# Fitting a minibinder to a Hahella DUF4426 protein

How can a small protein cover exposed hydrophobic side chains while satisfying the polar groups scattered among them? That was the problem on this DUF4426 domain-containing protein from Hahella, where strands mixing both kinds of residue were bordered by short helices and loops bearing acidic groups. All structures and binding effects here were computed, so they are plausible guesses rather than measurements.

Target sequence: MKLFTTFFRSTFYSALVLLALTLVGRPALAEQKQVFGDYEIHYIALPTTILDPEVATRYELPRSKSTGFVNISVLKKQEDGSMRAVSAFIRGKVNNPVQQSRSLDFRRINEGDALYQIAQFWYSQGEVLTFQLEIQADPNQGPFSLRFHQELFPQ

Starting minibinder, 80 residues: ELEEKFKELRRKMSPPKMIQAFYIALFQGIFGKGRSSSREAVRRQLRRQGNLNEEEAELFLKLYENMSPEEFRKYFLRNQ

A model of the two together, with the target as the first chain:
């Protein structure tokens, strides 16, 4: 009786661990993008110190040892299989490891066929940052929920 | 020529890694005309921020010397 119960509990915990590993492993395999139906969302966070001065000016991202930026690109799959950049309403925040939270203020940057939505934020080196975003790109779906972690290396 | 180099890149790198490498290169200002960041500085960021291994980073860097951001997006988005 007790051995049988212990066996089922061990199998249950193994299934939970496999499920959790699947979820965690997916960020490692699918990092920097997430798919929602016909939408593909590219995301990356970088320190502003890596920006070339011309790029920093063009994208209005002042370089600082204490700031980073997050780029969100929302793409929609077309009938021919190509991806087209689309505008979205993006809300969200970034948290540091001690749960200090900052709201992200996204603005749009058009570069020909590309559309980047960028928000700047403060951070301290060595912090693993957690981003929590809601993306409204489709009137019939959403908002899409996007959560990811990123550590930034100023140089 | 660019198409053949791009096909090689796609065979060696997953689409998420290519997307990550593209944005790192874009924001470091190294596409096309040989902008300011050194090749070694970009390779370091591709390894650290992009999680590219040495072969992947080197293959990507060979392409940035001959490709604009628009050309990269064109080949990448059309071949997804």
């Amino acid at each position: 009786m007790k051995l049988f119960t212990t066996f089922f509990r061990s199998t249950f915990y193994s299934a939970l661990v496999l499920l959790a590993l699947t979820l965690v492993g997916r960020p490692a395999l699918a990092e920097q993008k997430q798919v929602f139906g016909d939408y593909e969302i590219h995301y990356i966070a970088l320190p502003t110190t890596i920006l070339d001065p011309e790029v920093a000016t063009r994208y209005e991202l002042p370089r600082s040892k204490s700031t980073g930026f997050v780029n969100i690109s929302v793409l929609k799959k077309q009938e021919d299989g190509s991806m087209r950049a689309v505008s979205a309403f993006i809300r969200g925040k970034v948290n540091n490891p001690v749960q200090q939270s900052r709201s992200l203020d996204f603005r749009r940057i058009n570069e020909g066929d590309a559309l980047y939505q960028i928000a700047q934020f403060w951070y301290s080196q060595g912090e693993v940052l957690t981003f929590q975003l809601e993306i409204q790109a489709d009137p019939n779906q959403g908002p899409f929920s996007l959560r990811f972690h990123q550590e930034l290396f100023p140089q | 020529e660019l198409e053949e180099k791009f096909k090689e890149l796609r065979r060696k790198m997953s689409p998420p890694k290519m997307i990550q490498a593209f944005y790192i290169a874009l924001f470091q200002g190294i596409f096309g005309k040989g902008r300011s960041s050194s090749r070694e500085a970009v390779r370091r960021q591709l390894r650290r921020q992009g999680n590219l291994n040495e072969e992947e980073a080197e293959l990507f860097l060979k392409l940035y010397e001959n490709m604009s951001p628009e050309e990269f997006r064109k080949y990448f988005l059309r071949n997804q």

The binder's second helix lay across the site, flanked by its third and fifth. Each step made one or two swaps in the parent sequence, meaning the best design up to that point.

## The central helix and nearby loops

The first step, alanine in place of Arg35 and tyrosine in place of Ser37, seemed to hurt predicted binding. Both sat in a binder loop, where Arg35 had formed a salt bridge with target Glu54 and Ser37 had no steady partner. The variant could not be placed reliably. Losing the charge pair may have mattered, but neither swap was tested alone.

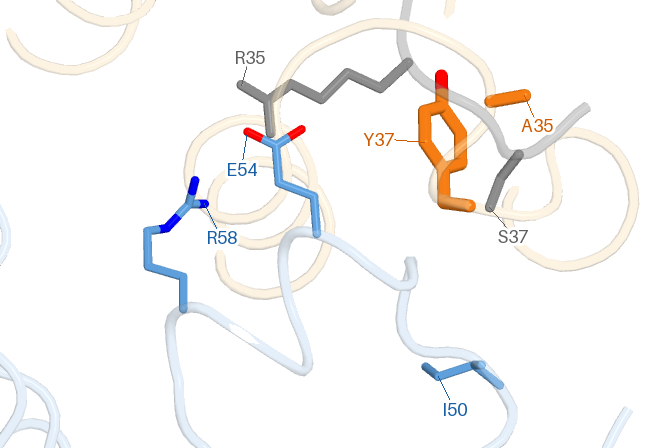
Alanine in place of Arg35 and tyrosine in place of Ser37, overlaid on the earlier pose near target Ile50, Glu54 and Arg58, with old side chains gray, new ones orange and target residues blue. Only one of the repeated predictions is pictured each time, with dashes for its possible hydrogen bonds; the text goes by what most predictions agree on, which may be fewer bonds.

In this binder, proline in place of Tyr23 reduced predicted binding. From the second helix, the tyrosine had hydrogen-bonded to target His42 and Ser73 and rested against His42, Ile44 and Tyr116. No dependable pose emerged, plausibly because proline lacks both the aromatic ring and the hydroxyl, and also strains helices.

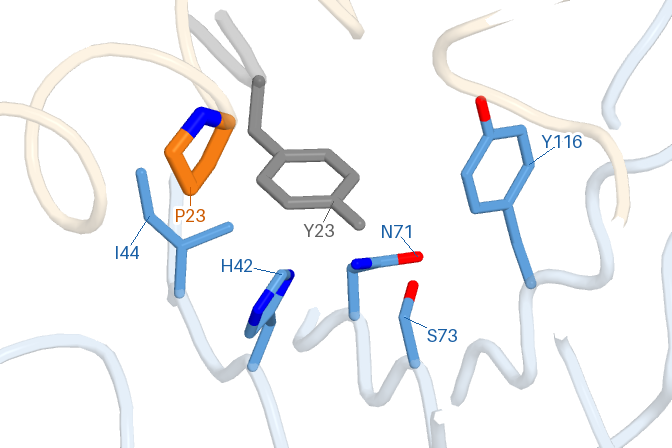
Proline in place of Tyr23, overlaid on the earlier pose near target His42, Ile44, Ser73 and Tyr116.

In models of the complex, the variant with leucine in place of Asn51 bound less favorably than the parent sequence. Its placement was uncertain, and since this binder loop residue had held no steady contact, the contacts offered no explanation.

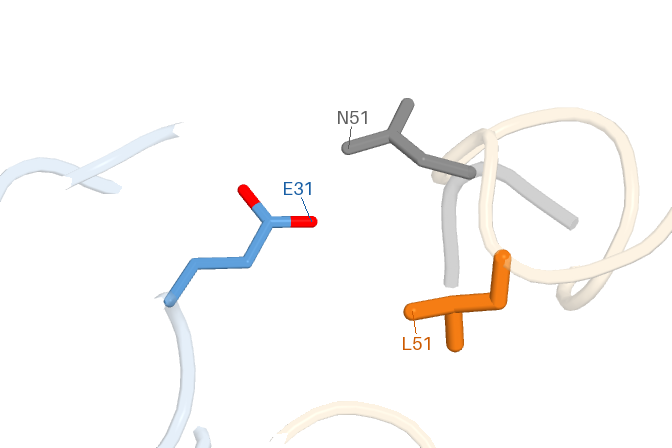
Leucine in place of Asn51, overlaid on the earlier pose near target Glu31.

## Around the target's Leu46 and Ile50

Threonine in place of Gln45, together with lysine in place of Arg78, seemed to help predicted binding, and both were carried forward. Position 45, in the third helix, leaned on target Ile50 before and after, while position 78, in the fifth, remained without a steady partner. The source of the gain was unclear.

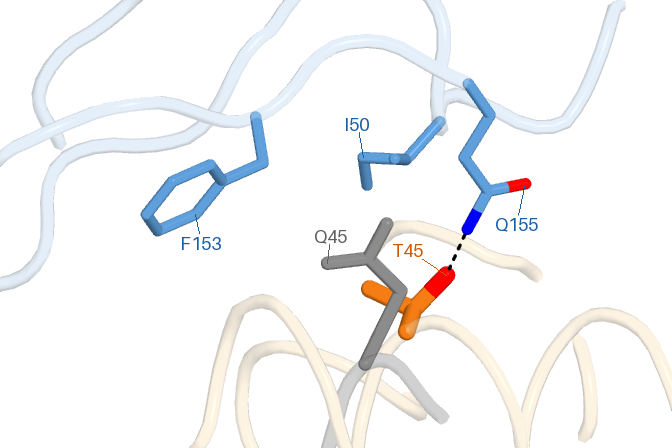
Threonine in place of Gln45, near target Ile50, Phe153 and Gln155.

Leucine in place of Ile24 and glycine in place of Asn51 sharply reduced modelled binding. Binder Ile24 had rested on target Leu46, Asn51 still lacked a partner, and the variant found no reliable pose. Altered branching in the second helix or a floppier loop could have been responsible.

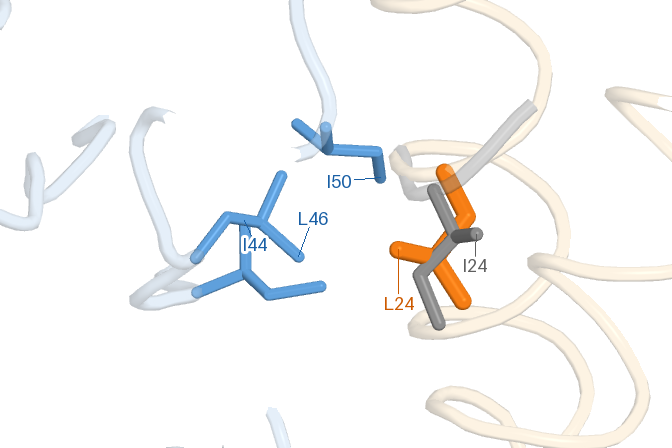
Leucine in place of Ile24, near target Ile44, Leu46 and Ile50.

With tyrosine in place of Gln49, the binder was predicted to bind more favorably than the parent sequence, and the swap was kept. This third-helix glutamine had touched target Leu46, Pro47 and Leu152 and hydrogen-bonded to the backbone of Glu151 and Phe153. Tyrosine retained all but the Glu151 bond and added a backbone hydrogen bond with target Gln32. Its broad ring probably suited the nonpolar patch better. Contacts elsewhere shifted too: binder Phe27 reached target Tyr116, while binder Tyr23 lost its bond to His42.

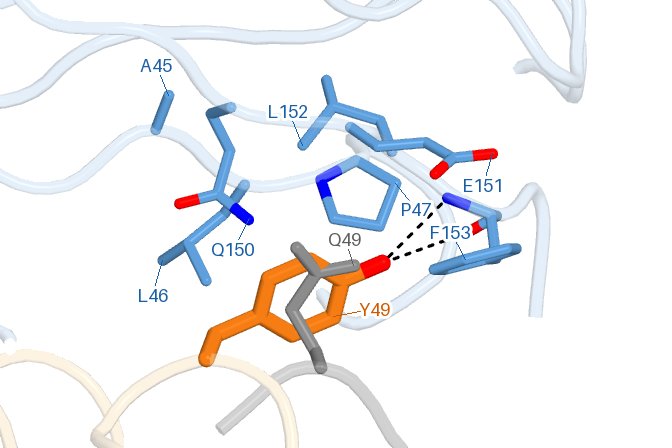
Tyrosine in place of Gln49, near target Leu46, Pro47, Leu152 and Phe153.

Valine in place of Ile24 plus asparagine in place of Gln28 appeared to hurt predicted binding badly. Position 24 traded target Ile44 for Ile50. Position 28 kept its hydrogen bond to the Ile50 backbone and added one to that of Asp52, but stopped packing against Ile50. The binder sat differently, suggesting that the shorter pair could not hold the second helix in its former seat.

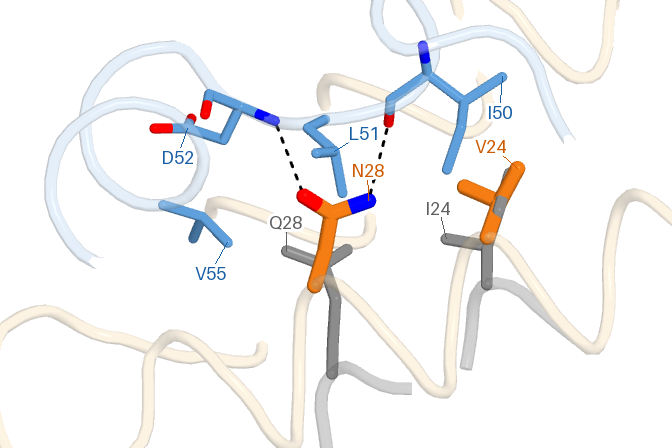
Asparagine in place of Gln28 and valine in place of Ile24, with the old binder overlaid on the new pose near target Ile50, Leu51 and Asp52.

## The ends of the central helix

Serine in place of Pro15 greatly reduced computed binding. The proline had no steady target contact, yet the variant could not be placed with confidence. Its rigid ring may have shaped the start of the binder's second helix.

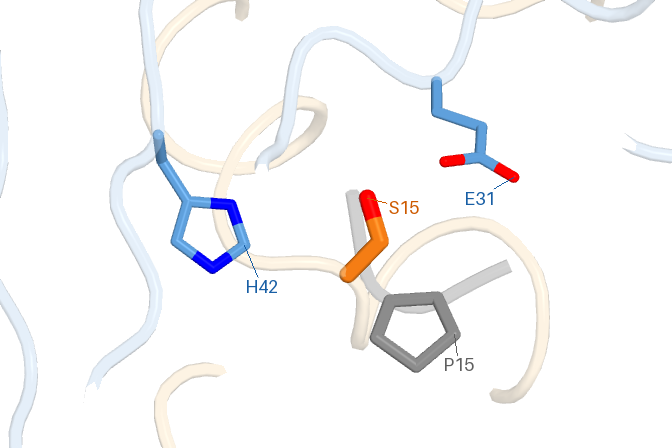
Serine in place of Pro15, overlaid on the earlier pose near target Glu31 and His42.

In the modelled complex, the variant with methionine in place of Gly29 and phenylalanine in place of Leu77 bound far less favorably than the parent sequence. Gly29, just past the second helix, had grazed target Asp52 and Val55, and Leu77, in the fifth, had met target Asp113. No trustworthy pose remained, perhaps because of added bulk at either site.

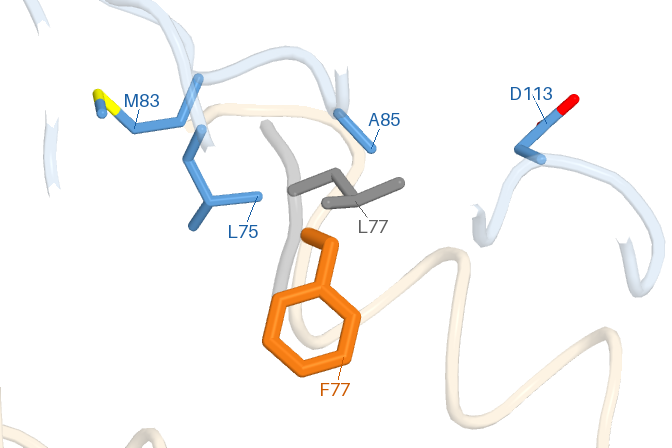
Phenylalanine in place of Leu77, overlaid on the earlier pose near target Leu75, Met83 and Asp113.

Alanine in place of Pro16, with asparagine in place of Gln80, seemed to help predicted binding, and both joined the parent sequence. Alanine lay against target Glu31 and Lys33 as proline had. The binder's last residue, which had brushed target Met83, now also brushed Gly81 and Ser82. Such small differences did not reveal which swap mattered.

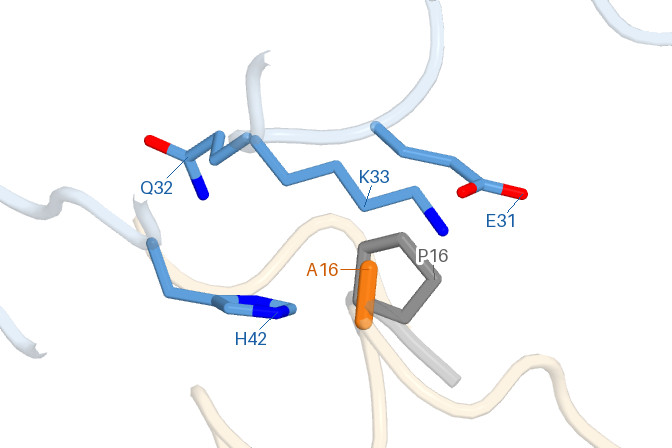
Alanine in place of Pro16, near target Glu31, Gln32 and Lys33.

In this binder, valine in place of Gly29 strongly reduced predicted binding. Valine still grazed target Asp52 but no longer Val55. Farther away, binder Tyr23 lost target Asn71, and binder Arg73 lost Glu111 and Ala114. Glycine allows backbone angles that larger residues resist, so the turn out of the helix may have depended on it.

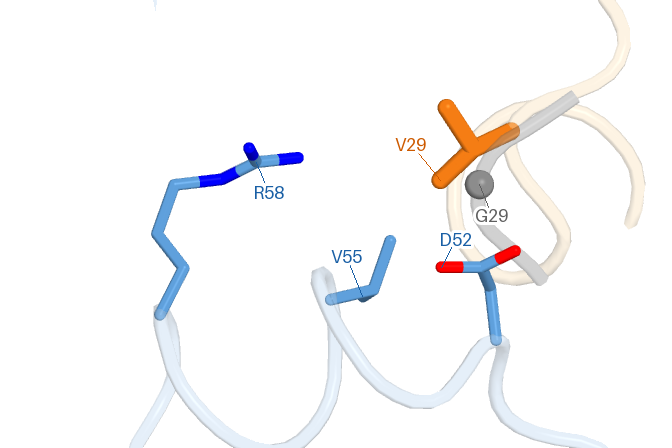
Valine in place of Gly29, near target Asp52, Val55 and Arg58.

With methionine in place of Ile19, the modelled binder bound more favorably than the parent sequence and replaced it. Both residues rested on target His42. Elsewhere, binder Ile24 gained target Leu46, and binder Arg73 lost a hydrogen bond to the Glu111 backbone. The flexible, unbranched methionine may have let the second helix settle better.

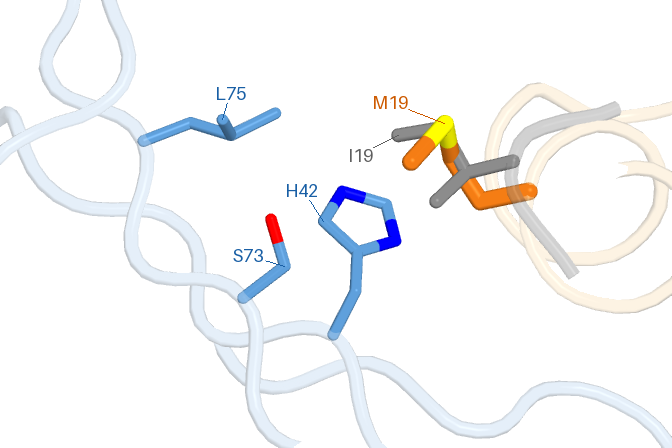
Methionine in place of Ile19, near target His42, Ser73 and Leu75.

## The strand face and its rim

Alanine in place of Tyr23 and tyrosine in place of Phe76 seemed to hurt computed binding severely. Tyr23 had covered target Asn71, Ser73 and Tyr116 and hydrogen-bonded to Ser73, whereas alanine scarcely reached Tyr116. Binder position 76 lost its light touch on target His42 and Leu75, and the pose shifted. Removing the central ring was a likely cause, though this step did not isolate it.

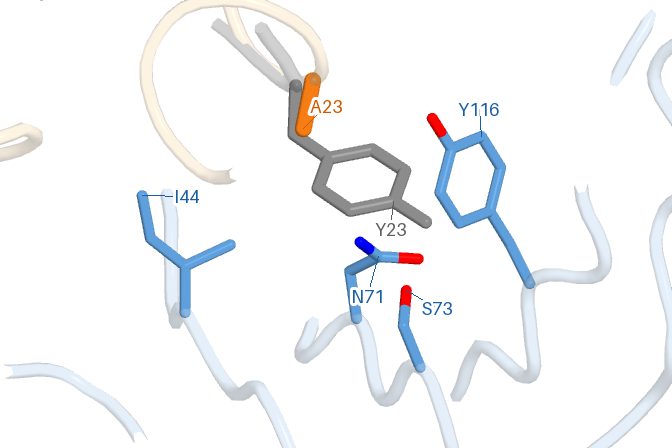
Alanine in place of Tyr23, near target Ile44, Asn71, Ser73 and Tyr116.

Lysine in place of Arg48 and phenylalanine in place of Tyr49 lowered predicted binding. Position 48 stayed against target Phe153. Phenylalanine kept the tyrosine's packing and extended it to target Phe153 and Gln155, but lacked the hydrogen bond to the Phe153 backbone. The hydroxyl may have been worth more than the extra packing, although the lysine could also have contributed.

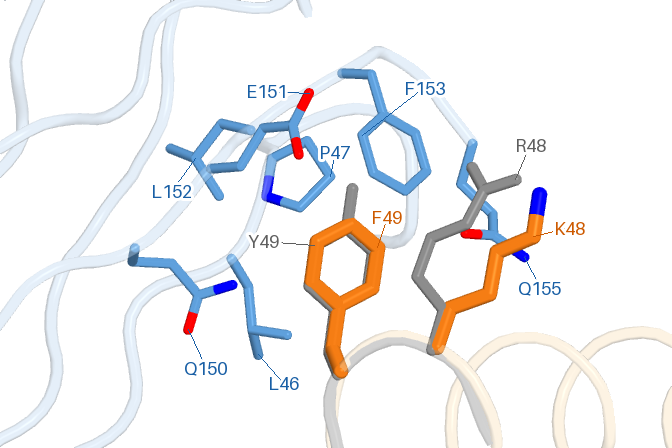
Phenylalanine in place of Tyr49 and lysine in place of Arg48, near target Leu46, Pro47, Phe153 and Gln155.

In models of the complex, the variant with arginine in place of Ala41 bound about as favorably as the parent sequence, and it was not kept. Where alanine had no steady partner, arginine reached from the third helix to hydrogen-bond with the target's Ile50 backbone. Binder Arg48 also gained a bond to the Gln155 backbone, but binder Ser36 lost its bond to Asp52, possibly cancelling the gains.

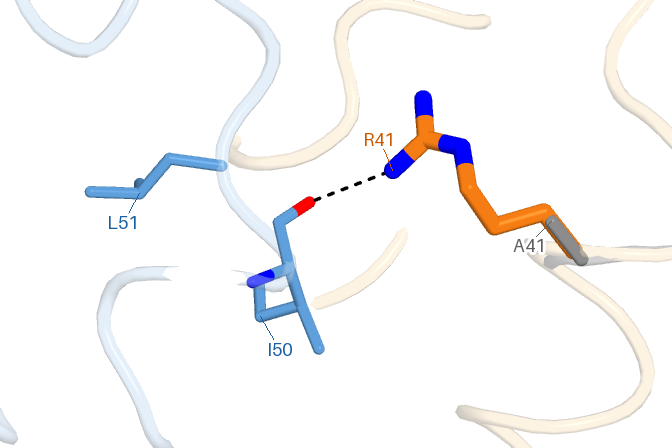
Arginine in place of Ala41, near target Ile50 and Leu51.

Threonine in place of Tyr23 and leucine in place of Ser36 appeared to hurt predicted binding. Threonine touched target Ile44 and Asn71 but gave up Ser73 and Tyr116, while leucine lost the loop's hydrogen bond to target Asp52. A new salt bridge from binder Arg73 to target Asp113 apparently did not compensate.

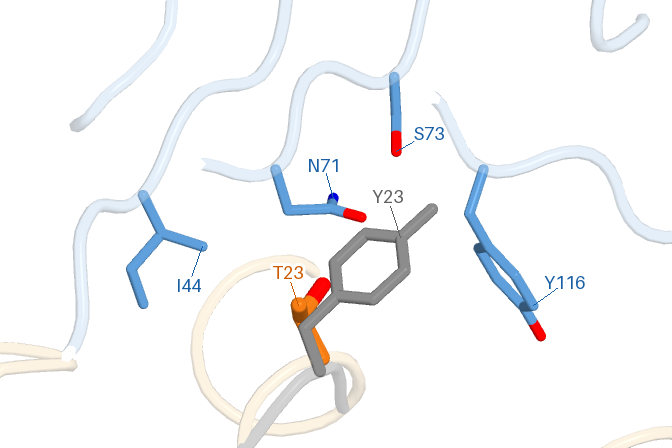
Threonine in place of Tyr23, near target Ile44, Asn71, Ser73 and Tyr116.

## The whole interface

The best design carried Ala16, Met19, Thr45, Tyr49, Lys78 and Asn80. It was predicted to bind far better than the starting minibinder, with a confidently modelled interface.

Final sequence: ELEEKFKELRRKMSPAKMMQAFYIALFQGIFGKGRSSSREAVRRTLRRYGNLNEEEAELFLKLYENMSPEEFRKYFLKNN

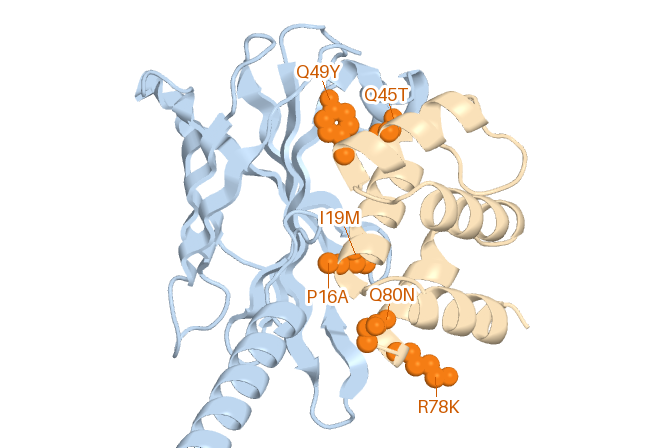
The final complex, with the target pale blue, the binder pale orange and side chains that differ from the start as orange spheres.

The predictions favored a central helix with large aromatic side chains: Tyr23 to cover target Asn71 and Tyr116 while bonding to Ser73, and Phe27, never varied, to meet Leu51, Tyr59 and Phe69. Beside them, they favored flexible Met19 against target His42. On the third helix, Tyr49 supplied both a ring for target Leu46, Pro47 and Leu152 and a hydrogen bond to the Phe153 backbone. The best design also retained nonpolar Ile24 against target Ile44 and Leu46, with polar Gln28 and Ser36 bonding to the Ile50 backbone and Asp52, respectively, although those binder positions were tested only in paired swaps.

The predictions argued against shrinking Tyr23, enlarging Gly29 or exchanging Pro15 for serine, even though the last two hardly met the target. Overall, they favored nonpolar coverage paired with well-placed hydrogen bonds, and gave no reward to variants that gained polar contacts at the rim while surrendering the bond to target Asp52.